Target, a SET domain-containing protein from Spongiibacteraceae: MAKCYQVGKSEIHGKGLFARQDIAQGALLGICATRAVNEAGLHTLTMSDGSLVDVTCSLKYINHHKSLNVIYYDDFSVVALRNISAGEELLHDYGDEWP

Starting antibody Fv: VH: EVQLQQSGPELVKPGASVKMSCKASGYIFLLYDMHWVKQKPGQGLEWIGFIRTVIGVTKYNEKFKGKATLTSDKSSSTAYMELSSLTSKDSAVYYCARASRKSKALPYWGQGTTLTVSS VL: DVLMTQTPLSLPVSLGDQASISCRSSQSLLGSGGNYGLEWYLQKPGQSPKLLIYKASNRASGVPDRFSGSGSGTDFTLKISRVEAEDLGVYYCFQSFQEPYTFGGGTKLEIK

Here is the predicted structure of the unmutated complex.
Amino acid sequence: MAKCYQVGKSEIHGKGLFARQDIAQGALLGICATRAVNEAGLHTLTMSDGSLVDVTCSLKYINHHKSLNVIYYDDFSVVALRNISAGEELLHDYGDEWP
Amino acid sequence: EVQLQQSGPELVKPGASVKMSCKASGYIFLLYDMHWVKQKPGQGLEWIGFIRTVIGVTKYNEKFKGKATLTSDKSSSTAYMELSSLTSKDSAVYYCARASRKSKALPYWGQGTTLTVSS
Amino acid sequence: DVLMTQTPLSLPVSLGDQASISCRSSQSLLGSGGNYGLEWYLQKPGQSPKLLIYKASNRASGVPDRFSGSGSGTDFTLKISRVEAEDLGVYYCFQSFQEPYTFGGGTKLEIK
Repeated sequence: MAKCYQVGKSEIHGKGLFARQDIAQGALLGICATRAVNEAGLHTLTMSDGSLVDVTCSLKYINHHKSLNVIYYDDFSVVALRNISAGEELLHDYGDEWP
Repeated sequence: EVQLQQSGPELVKPGASVKMSCKASGYIFLLYDMHWVKQKPGQGLEWIGFIRTVIGVTKYNEKFKGKATLTSDKSSSTAYMELSSLTSKDSAVYYCARASRKSKALPYWGQGTTLTVSS
Repeated sequence: DVLMTQTPLSLPVSLGDQASISCRSSQSLLGSGGNYGLEWYLQKPGQSPKLLIYKASNRASGVPDRFSGSGSGTDFTLKISRVEAEDLGVYYCFQSFQEPYTFGGGTKLEIK
């Protein structure tokens, strides 16, 4: 299945991930390929129980930004927060996760 | 400021259904799951379930499957719970509570909706 | 289902006393990443529950430092170093580790 995103040069940080086509709010962009790790690194997600996984597929290139448009979930799915136009950079933010 | 404003008290007859609301403000509604909790007088708190507002997927405590139905409306930033086939055992205060993004800790609660089921 | 057992059911105190509330789970609440899925809430009379402690030992924003949480595995404690009038109410532990999420039965902190 053709992916709705592609790697490109980011104005934010090095490489980024960009929409290849319009993406509807709520759409599943993909499921991350992951590997359990013991230490946080560049592409590491922190799960709700505190466990760490590295994203090993191209979804690792989603850059952090407060103007986020995608969400990672504990099942490693990546979901569109809002409608995303072709050419937009995909961005995520953990926010203030802890009270 | 995060606020969850719940609908007003309900007095209903057995066998009816009721749909209560939880209006969210002060944050991006679709970023957070919304949980629901039951509190019967003198019986503490029971977790009902949650809705993942971004996609509308729900998870229920098995005890409440068939009793509670969770929905949300993204355009109004409002979560809903419908309770069906009401009996006196459903009389309680019902809370909505917003989870944090990475855990199921519930830092923000609505004020509660009191449901009284009376013959 | 994870059973959460709180003791005591009622805890009468004088203002200024130390208070200690126990919560025991029927299975470990330790995640593989080292975090506990355990929270403490206070419900004051006529109010909604308020988050006090998350991940067993971390105070939520705005919670005074007289509240502390501790414990590991299946055995957890909430301590209040000097009880004030605003601390009175019902305390609940909550496991957020495994669905269905479950509350303890509550501990009422009240004046002697």

Binder residues are labelled HC (heavy chain) or LC (light chain) and numbered sequentially along each chain; residues without a label belong to the target. All structures and binding effects here are model predictions, not experimental findings.

The site has three parts. A largely hydrophobic patch of L68, I71, Y73, V79 and L81, bordered by Q25 and G26, meets CDR-H1 and CDR-H2. The stretch from D93 to P99, which mixes acidic and aromatic side chains, meets CDR-H3 and the residues around CDR-L2. Another loop presents D49 to CDR-L1. Each variant is compared with the current lead, initially the starting Fv.

With HC R101M and LC K55L installed, the Fv is predicted to be a far inferior binder. In the current lead, HC R101 hydrogen-bonds to the D93 backbone and rests against Y94, while LC K55 lies against W98. The variant cannot be placed reliably, so its contacts are unknown. Methionine cannot reproduce arginine's hydrogen bond, and removing two positive charges beside an acidic loop is plausibly costly.

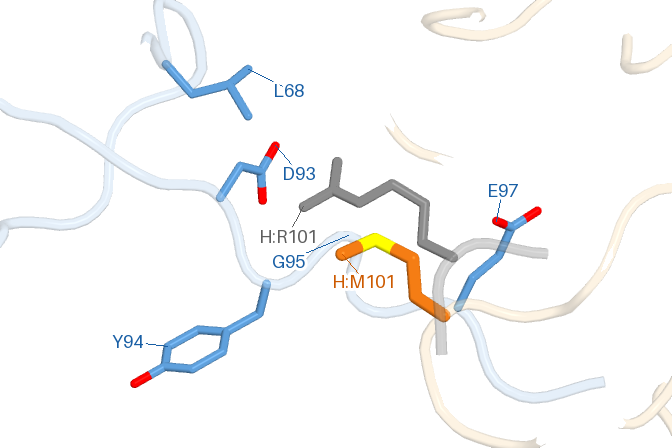
HC R101M near D93 and Y94, with the old side chain in gray, the new one in orange and target residues in blue. Throughout, dashed lines are the polar contacts of just the one model drawn; the text counts only contacts that most of the models share.

Our model suggests that HC V54I with LC N35H greatly hinders recognition of the target. HC V54 normally sits among I71, Y73 and V79 with its backbone bonded to Q25, and LC N35 pairs backbone to backbone with D49. No trustworthy arrangement emerges for the variant. Isoleucine's extra carbon may crowd a close fit, but the histidine could equally be responsible.

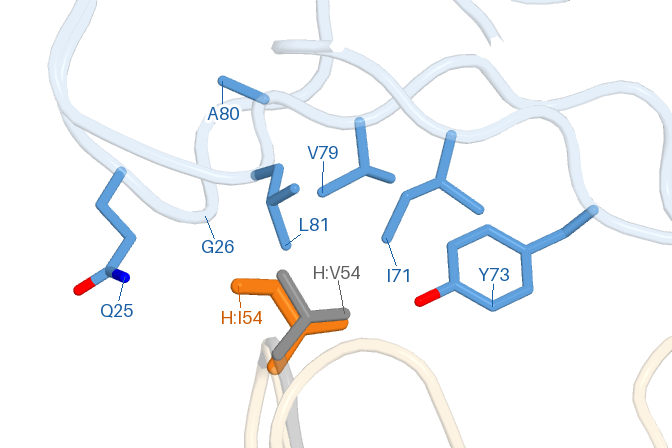
HC V54I among Q25, I71, Y73 and V79.

LC K55F and LC A60W render the modelled Fv much less potent at binding. Beforehand, LC K55 contacts W98 and LC A60 only grazes P99. Aromatic rings might seem natural partners for those residues, yet the variant has no dependable bound structure. Both variants lacking LC K55 fare badly, which hints that the lysine matters, although neither changes it alone.

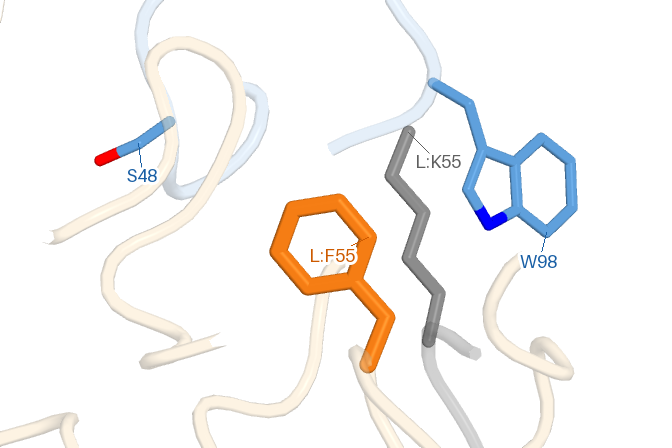
LC K55F with S48 and W98.

Computed for HC V54P with LC G34L: far weaker binding. The binding geometry is again unresolved. Proline removes the amide hydrogen and restricts the backbone just where HC V54 bonds to Q25. LC G34 hardly reaches D49, so any harm from leucine might come through the shape of the loop.

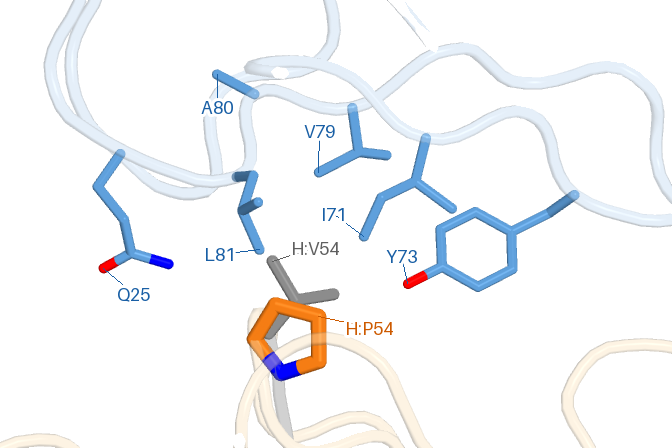
HC V54P near Q25, Y73 and V79, with the variant laid onto the earlier design's pose.

The HC I28D replacement boosts predicted affinity. Isoleucine leans on L81, whereas aspartate forms a salt bridge with neighboring R82. At this edge of the hydrophobic patch, a complementary charge appears to be worth more than a nonpolar contact, even though HC V54 also loses touch with I71. This variant becomes the current lead.

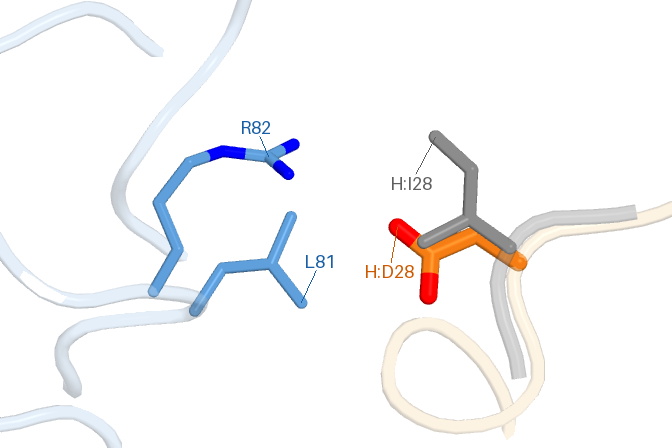
HC I28D beside L81 and R82.

Relative to the current lead, HC I55D with LC A60F greatly strengthens the modelled association. HC D55 keeps isoleucine's contact with G26 and adds V79, while LC F60 reaches W98 from a position where alanine has no stable partner. Elsewhere, HC R52 gains a salt bridge to D75 and a hydrogen bond to S77, LC G33 pairs with the G50 backbone, and HC L31 leaves I71. The aromatic pairing and the new polar bonds probably both help, though the credit cannot be divided. Both replacements are carried forward.

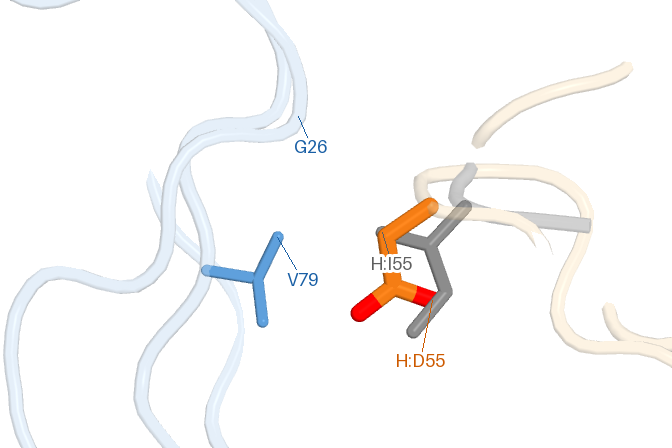
HC I55D beside G26 and V79.

With HC L31R, HC S100N and HC K104Y installed, the Fv is expected to be a roughly equivalent binder. HC R31 exchanges leucine's L81 contact for L68 and a salt bridge to D93. HC N100 lies against E97 and W98 but lacks serine's hydrogen bond to E97, and HC Y104 keeps S48 while giving up lysine's salt bridge to D74. Gains and losses seem to cancel, and the current lead stays.

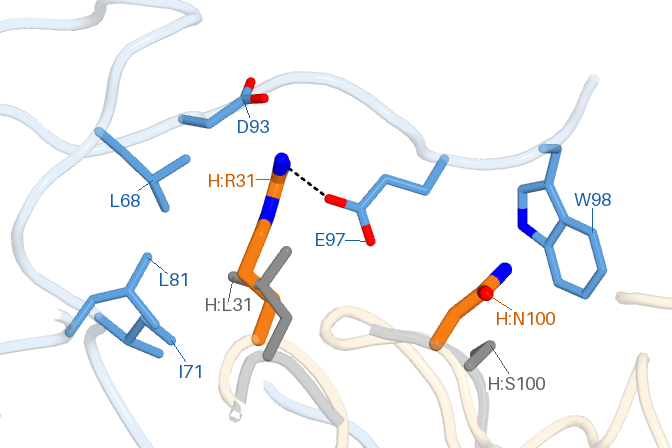
HC L31R and HC S100N with L68, L81, D93, E97 and W98.

Our model suggests that HC S100G, LC G33N and LC F97L together have little effect on recognition. Glycine forfeits the hydrogen bond from HC S100 to E97, but the HC S103 backbone picks up that partner. LC N33 preserves the backbone bond to G50 and adds contact with T46, and LC L97 meets D49 as phenylalanine does. Such compensation may explain the tie; none of the three is kept.

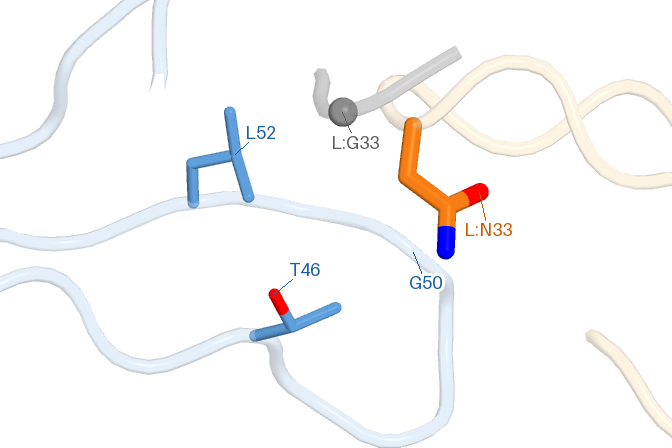
LC G33N near T46, G50 and L52.

HC K102E, HC A105V and HC Y108K render the Fv neither more nor less potent in predicted binding. HC K102 lies along Y94, G95 and E97, whereas glutamate only skims the surface. HC V105, like alanine, scarcely reaches W98, and HC K108 loses tyrosine's contact with P99. The current lead is retained, but tolerance of a charge reversal suggests that the lysine at HC 102 is dispensable.

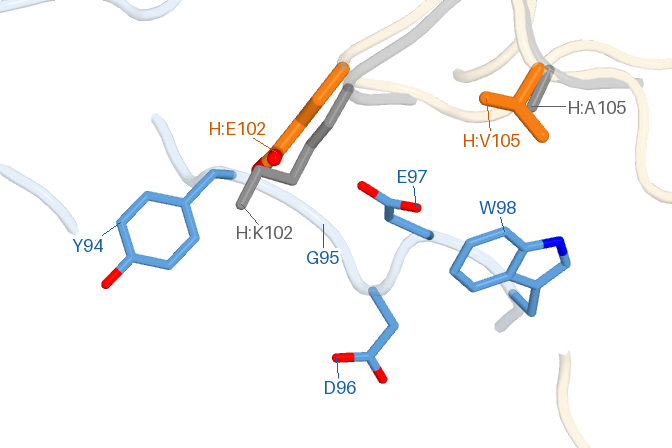
HC K102E and HC A105V along the loop from Y94 to W98.

Computed for HC L30E, HC K102Q and LC Y54K: much weaker binding. HC E30 loses leucine's close contact with Q25, and the hydrogen bonds to Q25 from HC V54 and HC K74 disappear too. LC K54 abandons tyrosine's contacts with E97 and W98, while HC Q102 makes only glancing ones. Since HC 102 tolerates glutamate, the losses around Q25 and W98 are the likelier causes.

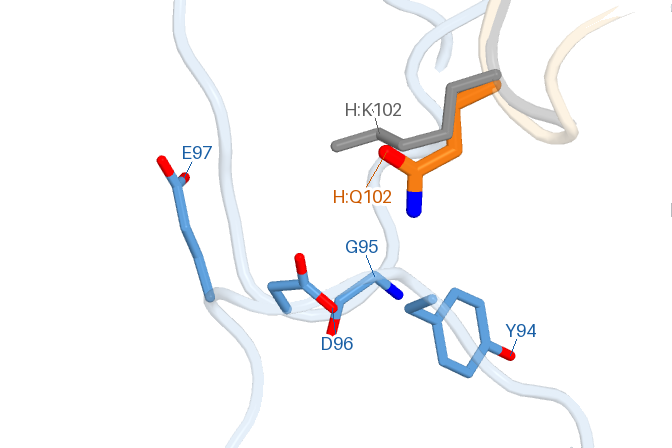
HC K102Q near Y94, G95 and E97.

The combination of HC L30T, HC R52A and HC V54Y severely compromises predicted affinity. In the current lead these positions engage Q25, Y73, D75, S77, V79 and L81; the variant finds no credible placement. Alanine cannot supply arginine's salt bridge or hydrogen bond, and tyrosine may be too bulky for valine's seat, but the individual effects remain unknown.

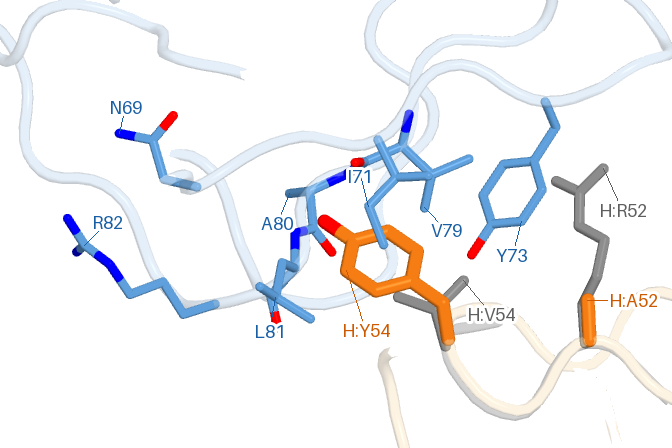
HC V54Y and HC R52A near I71, Y73, V79 and L81, with the variant laid onto the earlier design's pose.

Relative to the current lead, HC Y32R, HC P107Y and LC G31A weaken the computed association. HC R32 turns a marginal position into a salt bridge with D96 and a hydrogen bond to the W98 backbone, and HC R101 also gains a bridge to D96. HC Y107 contacts P99 where proline contacts W98, and LC A31 stays peripheral. These seemingly favorable contacts do not explain the decline.

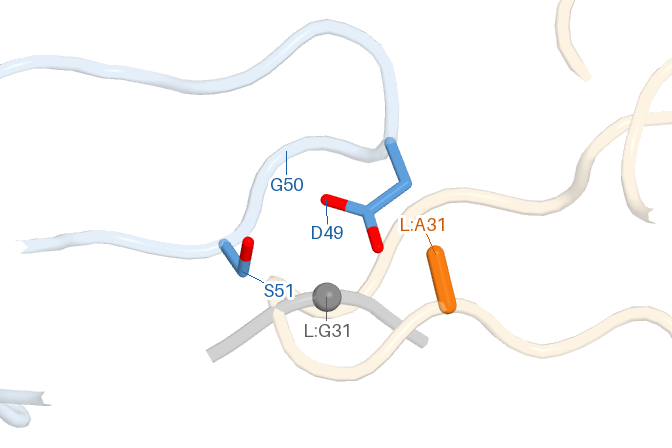
LC G31A near D49, G50 and S51.

With HC D28F installed, the Fv is predicted to be an inferior binder. Phenylalanine restores contact with L81, while HC K74 no longer rests against Q25. In the current lead the aspartate has no persistent partner, so a fixed salt bridge cannot account for its advantage. Because it outperforms both isoleucine and phenylalanine, this position may be exposed enough to prefer a well-solvated acid in the vicinity of R82.

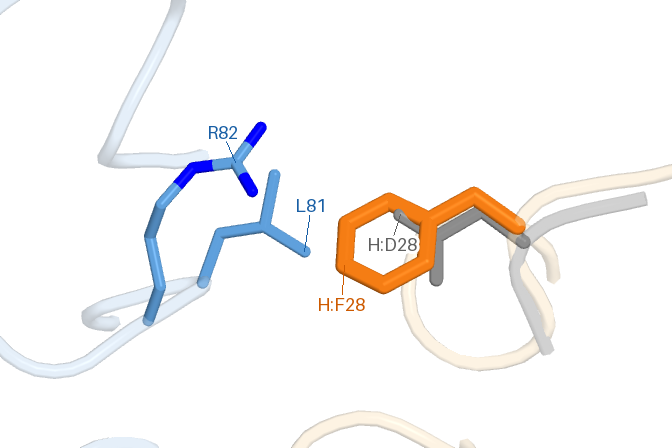
HC D28F beside L81 and R82.

Our model suggests that HC D55N with HC R101L strongly hinders recognition. HC R101 holds D93 through both a salt bridge and a hydrogen bond to its backbone; leucine offers neither and settles against I71. HC N55 bonds to the G26 backbone but loses V79, and the bonds from HC R52 to S77 and HC V54 to Q25 vanish. The result echoes the variant containing HC R101M, suggesting a need for arginine, though the disturbance in CDR-H2 may also contribute.

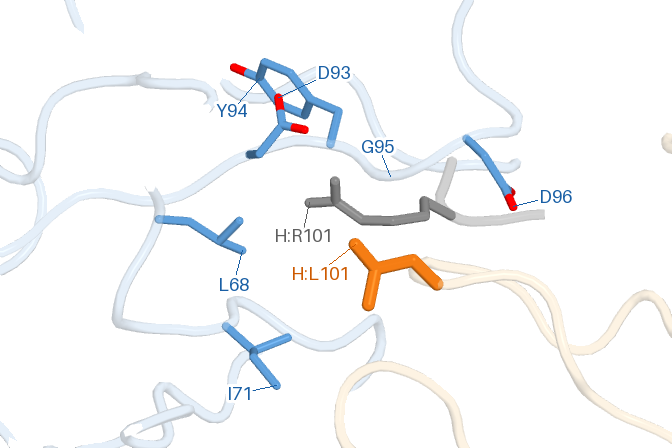
HC R101L with I71, D93 and D96.

HC L31K and HC Y108W leave the modelled Fv about as potent a binder as before. HC K31 contacts L81 as leucine does, presumably through its hydrocarbon stem, and HC W108 only brushes P99, which tyrosine meets more closely. Both positions appear permissive, given that each has now changed twice with little net effect. Neither replacement is adopted.

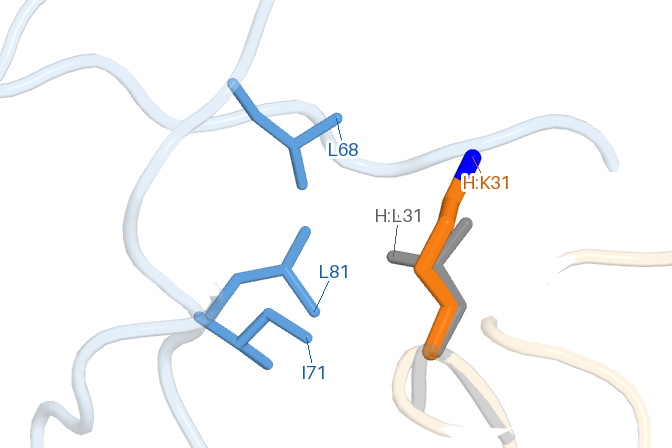
HC L31K near L68, I71 and L81.

Computed for HC K102P, HC K104R and LC N35T: tighter binding. HC P102 leaves lysine's partners Y94, G95 and E97 to sit against T46. HC R104 preserves the S48 contact and the D74 salt bridge, and LC T35, like the asparagine, stays at the fringe. Meanwhile HC Y32 gains a hydrogen bond to D96 and HC L31 regains I71, although HC D55 loses G26. Proline may stiffen CDR-H3 in a useful shape, but its effect is not isolated. All three enter the current lead.

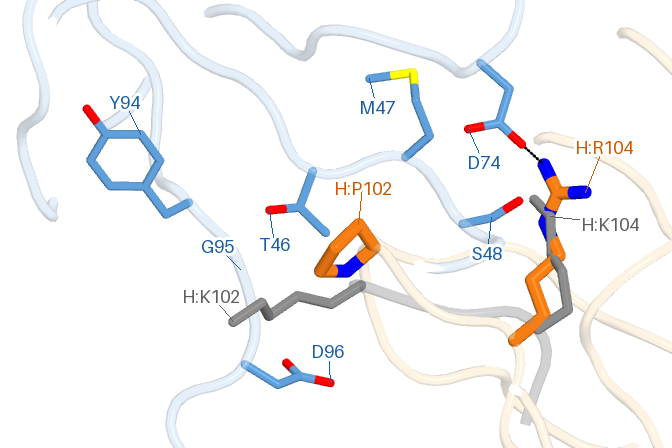
HC K102P and HC K104R with T46, S48, D74 and Y94.

The pairing of HC P102S with LC G31Q compromises predicted affinity. Serine loses proline's contact with T46, and the salt bridge from HC R101 to D93 goes as well. LC Q31 adds a hydrogen bond to the D49 backbone that glycine lacks, apparently without making up the difference. This fits a shaping role for proline, although glycine may also matter at LC 31, where both variants that replace it fall behind.

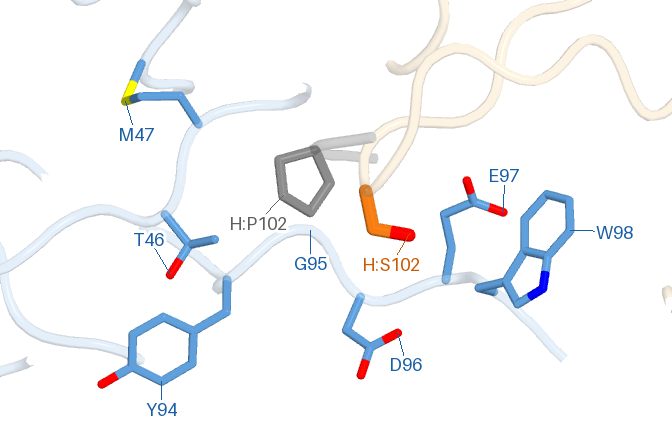
HC P102S near T46, E97 and W98.

Relative to the current lead, HC R52Y with HC S103G greatly weakens the predicted association. HC R52 lies against Y73 and bonds to D75 and S77, while HC S103 has only slight contact with S48. The variant's placement is too uncertain to interpret. Tyrosine cannot form the salt bridge, and glycine may loosen CDR-H3, so either could contribute.

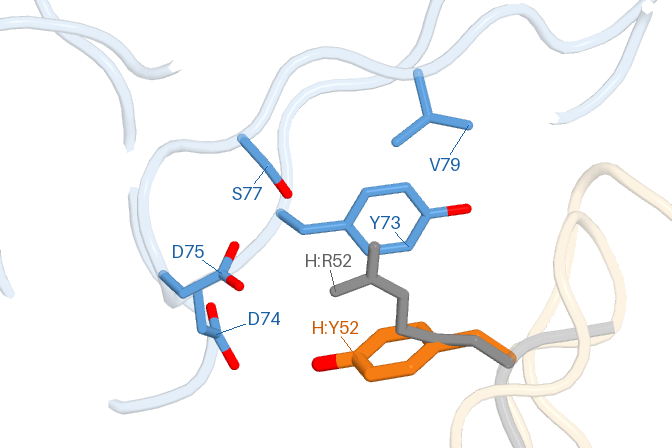
HC R52Y near Y73, D75 and S77.

The best design overall carries HC I28D, HC I55D, HC K102P, HC K104R, LC N35T and LC A60F. It is predicted to bind far better than the starting Fv, with a confidently modelled interface.

Its sequence is: VH: EVQLQQSGPELVKPGASVKMSCKASGYDFLLYDMHWVKQKPGQGLEWIGFIRTVDGVTKYNEKFKGKATLTSDKSSSTAYMELSSLTSKDSAVYYCARASRPSRALPYWGQGTTLTVSS VL: DVLMTQTPLSLPVSLGDQASISCRSSQSLLGSGGTYGLEWYLQKPGQSPKLLIYKASNRFSGVPDRFSGSGSGTDFTLKISRVEAEDLGVYYCFQSFQEPYTFGGGTKLEIK

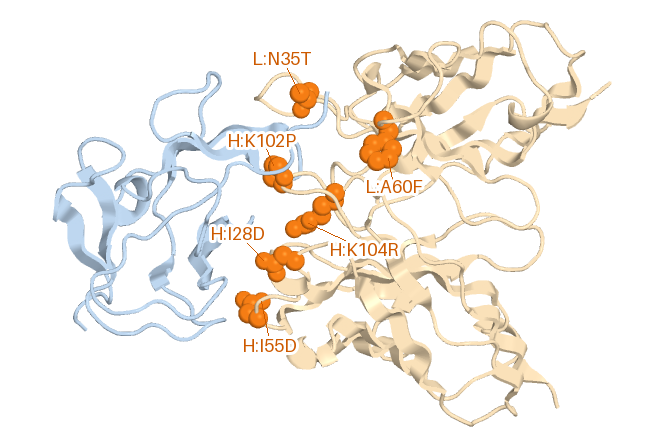
The final complex, with the target in pale blue, the binder in pale orange and side chains that differ from the start as orange spheres.

For this target, the predictions favor positive charges aimed at specific aspartates: HC R52 at D75, HC R101 at D93, and arginine or lysine at HC 104 facing D74. They favor a compact valine at HC 54 against Y73, V79 and L81, with its backbone joining HC L30 and HC K74 in holding Q25. Aromatic rings at LC 54 and LC 60 suit W98, while LC S32 and LC G33 bond to the target's backbone. Aspartate is preferred at HC 28, and aspartate at HC 55 and proline at HC 102 belong to favorable combinations. HC 31, HC 100 and HC 108 appear more forgiving.

With the caution that most replacements come in groups, the predictions argue against removing the arginines at HC 52 and HC 101, enlarging HC V54 or making it proline, putting a large hydrophobic residue at HC 28, and giving up LC Y54 or LC K55. Extra contacts at the rim are no assurance of better predicted binding, especially when the bonds to Q25 or D93 are lost in exchange.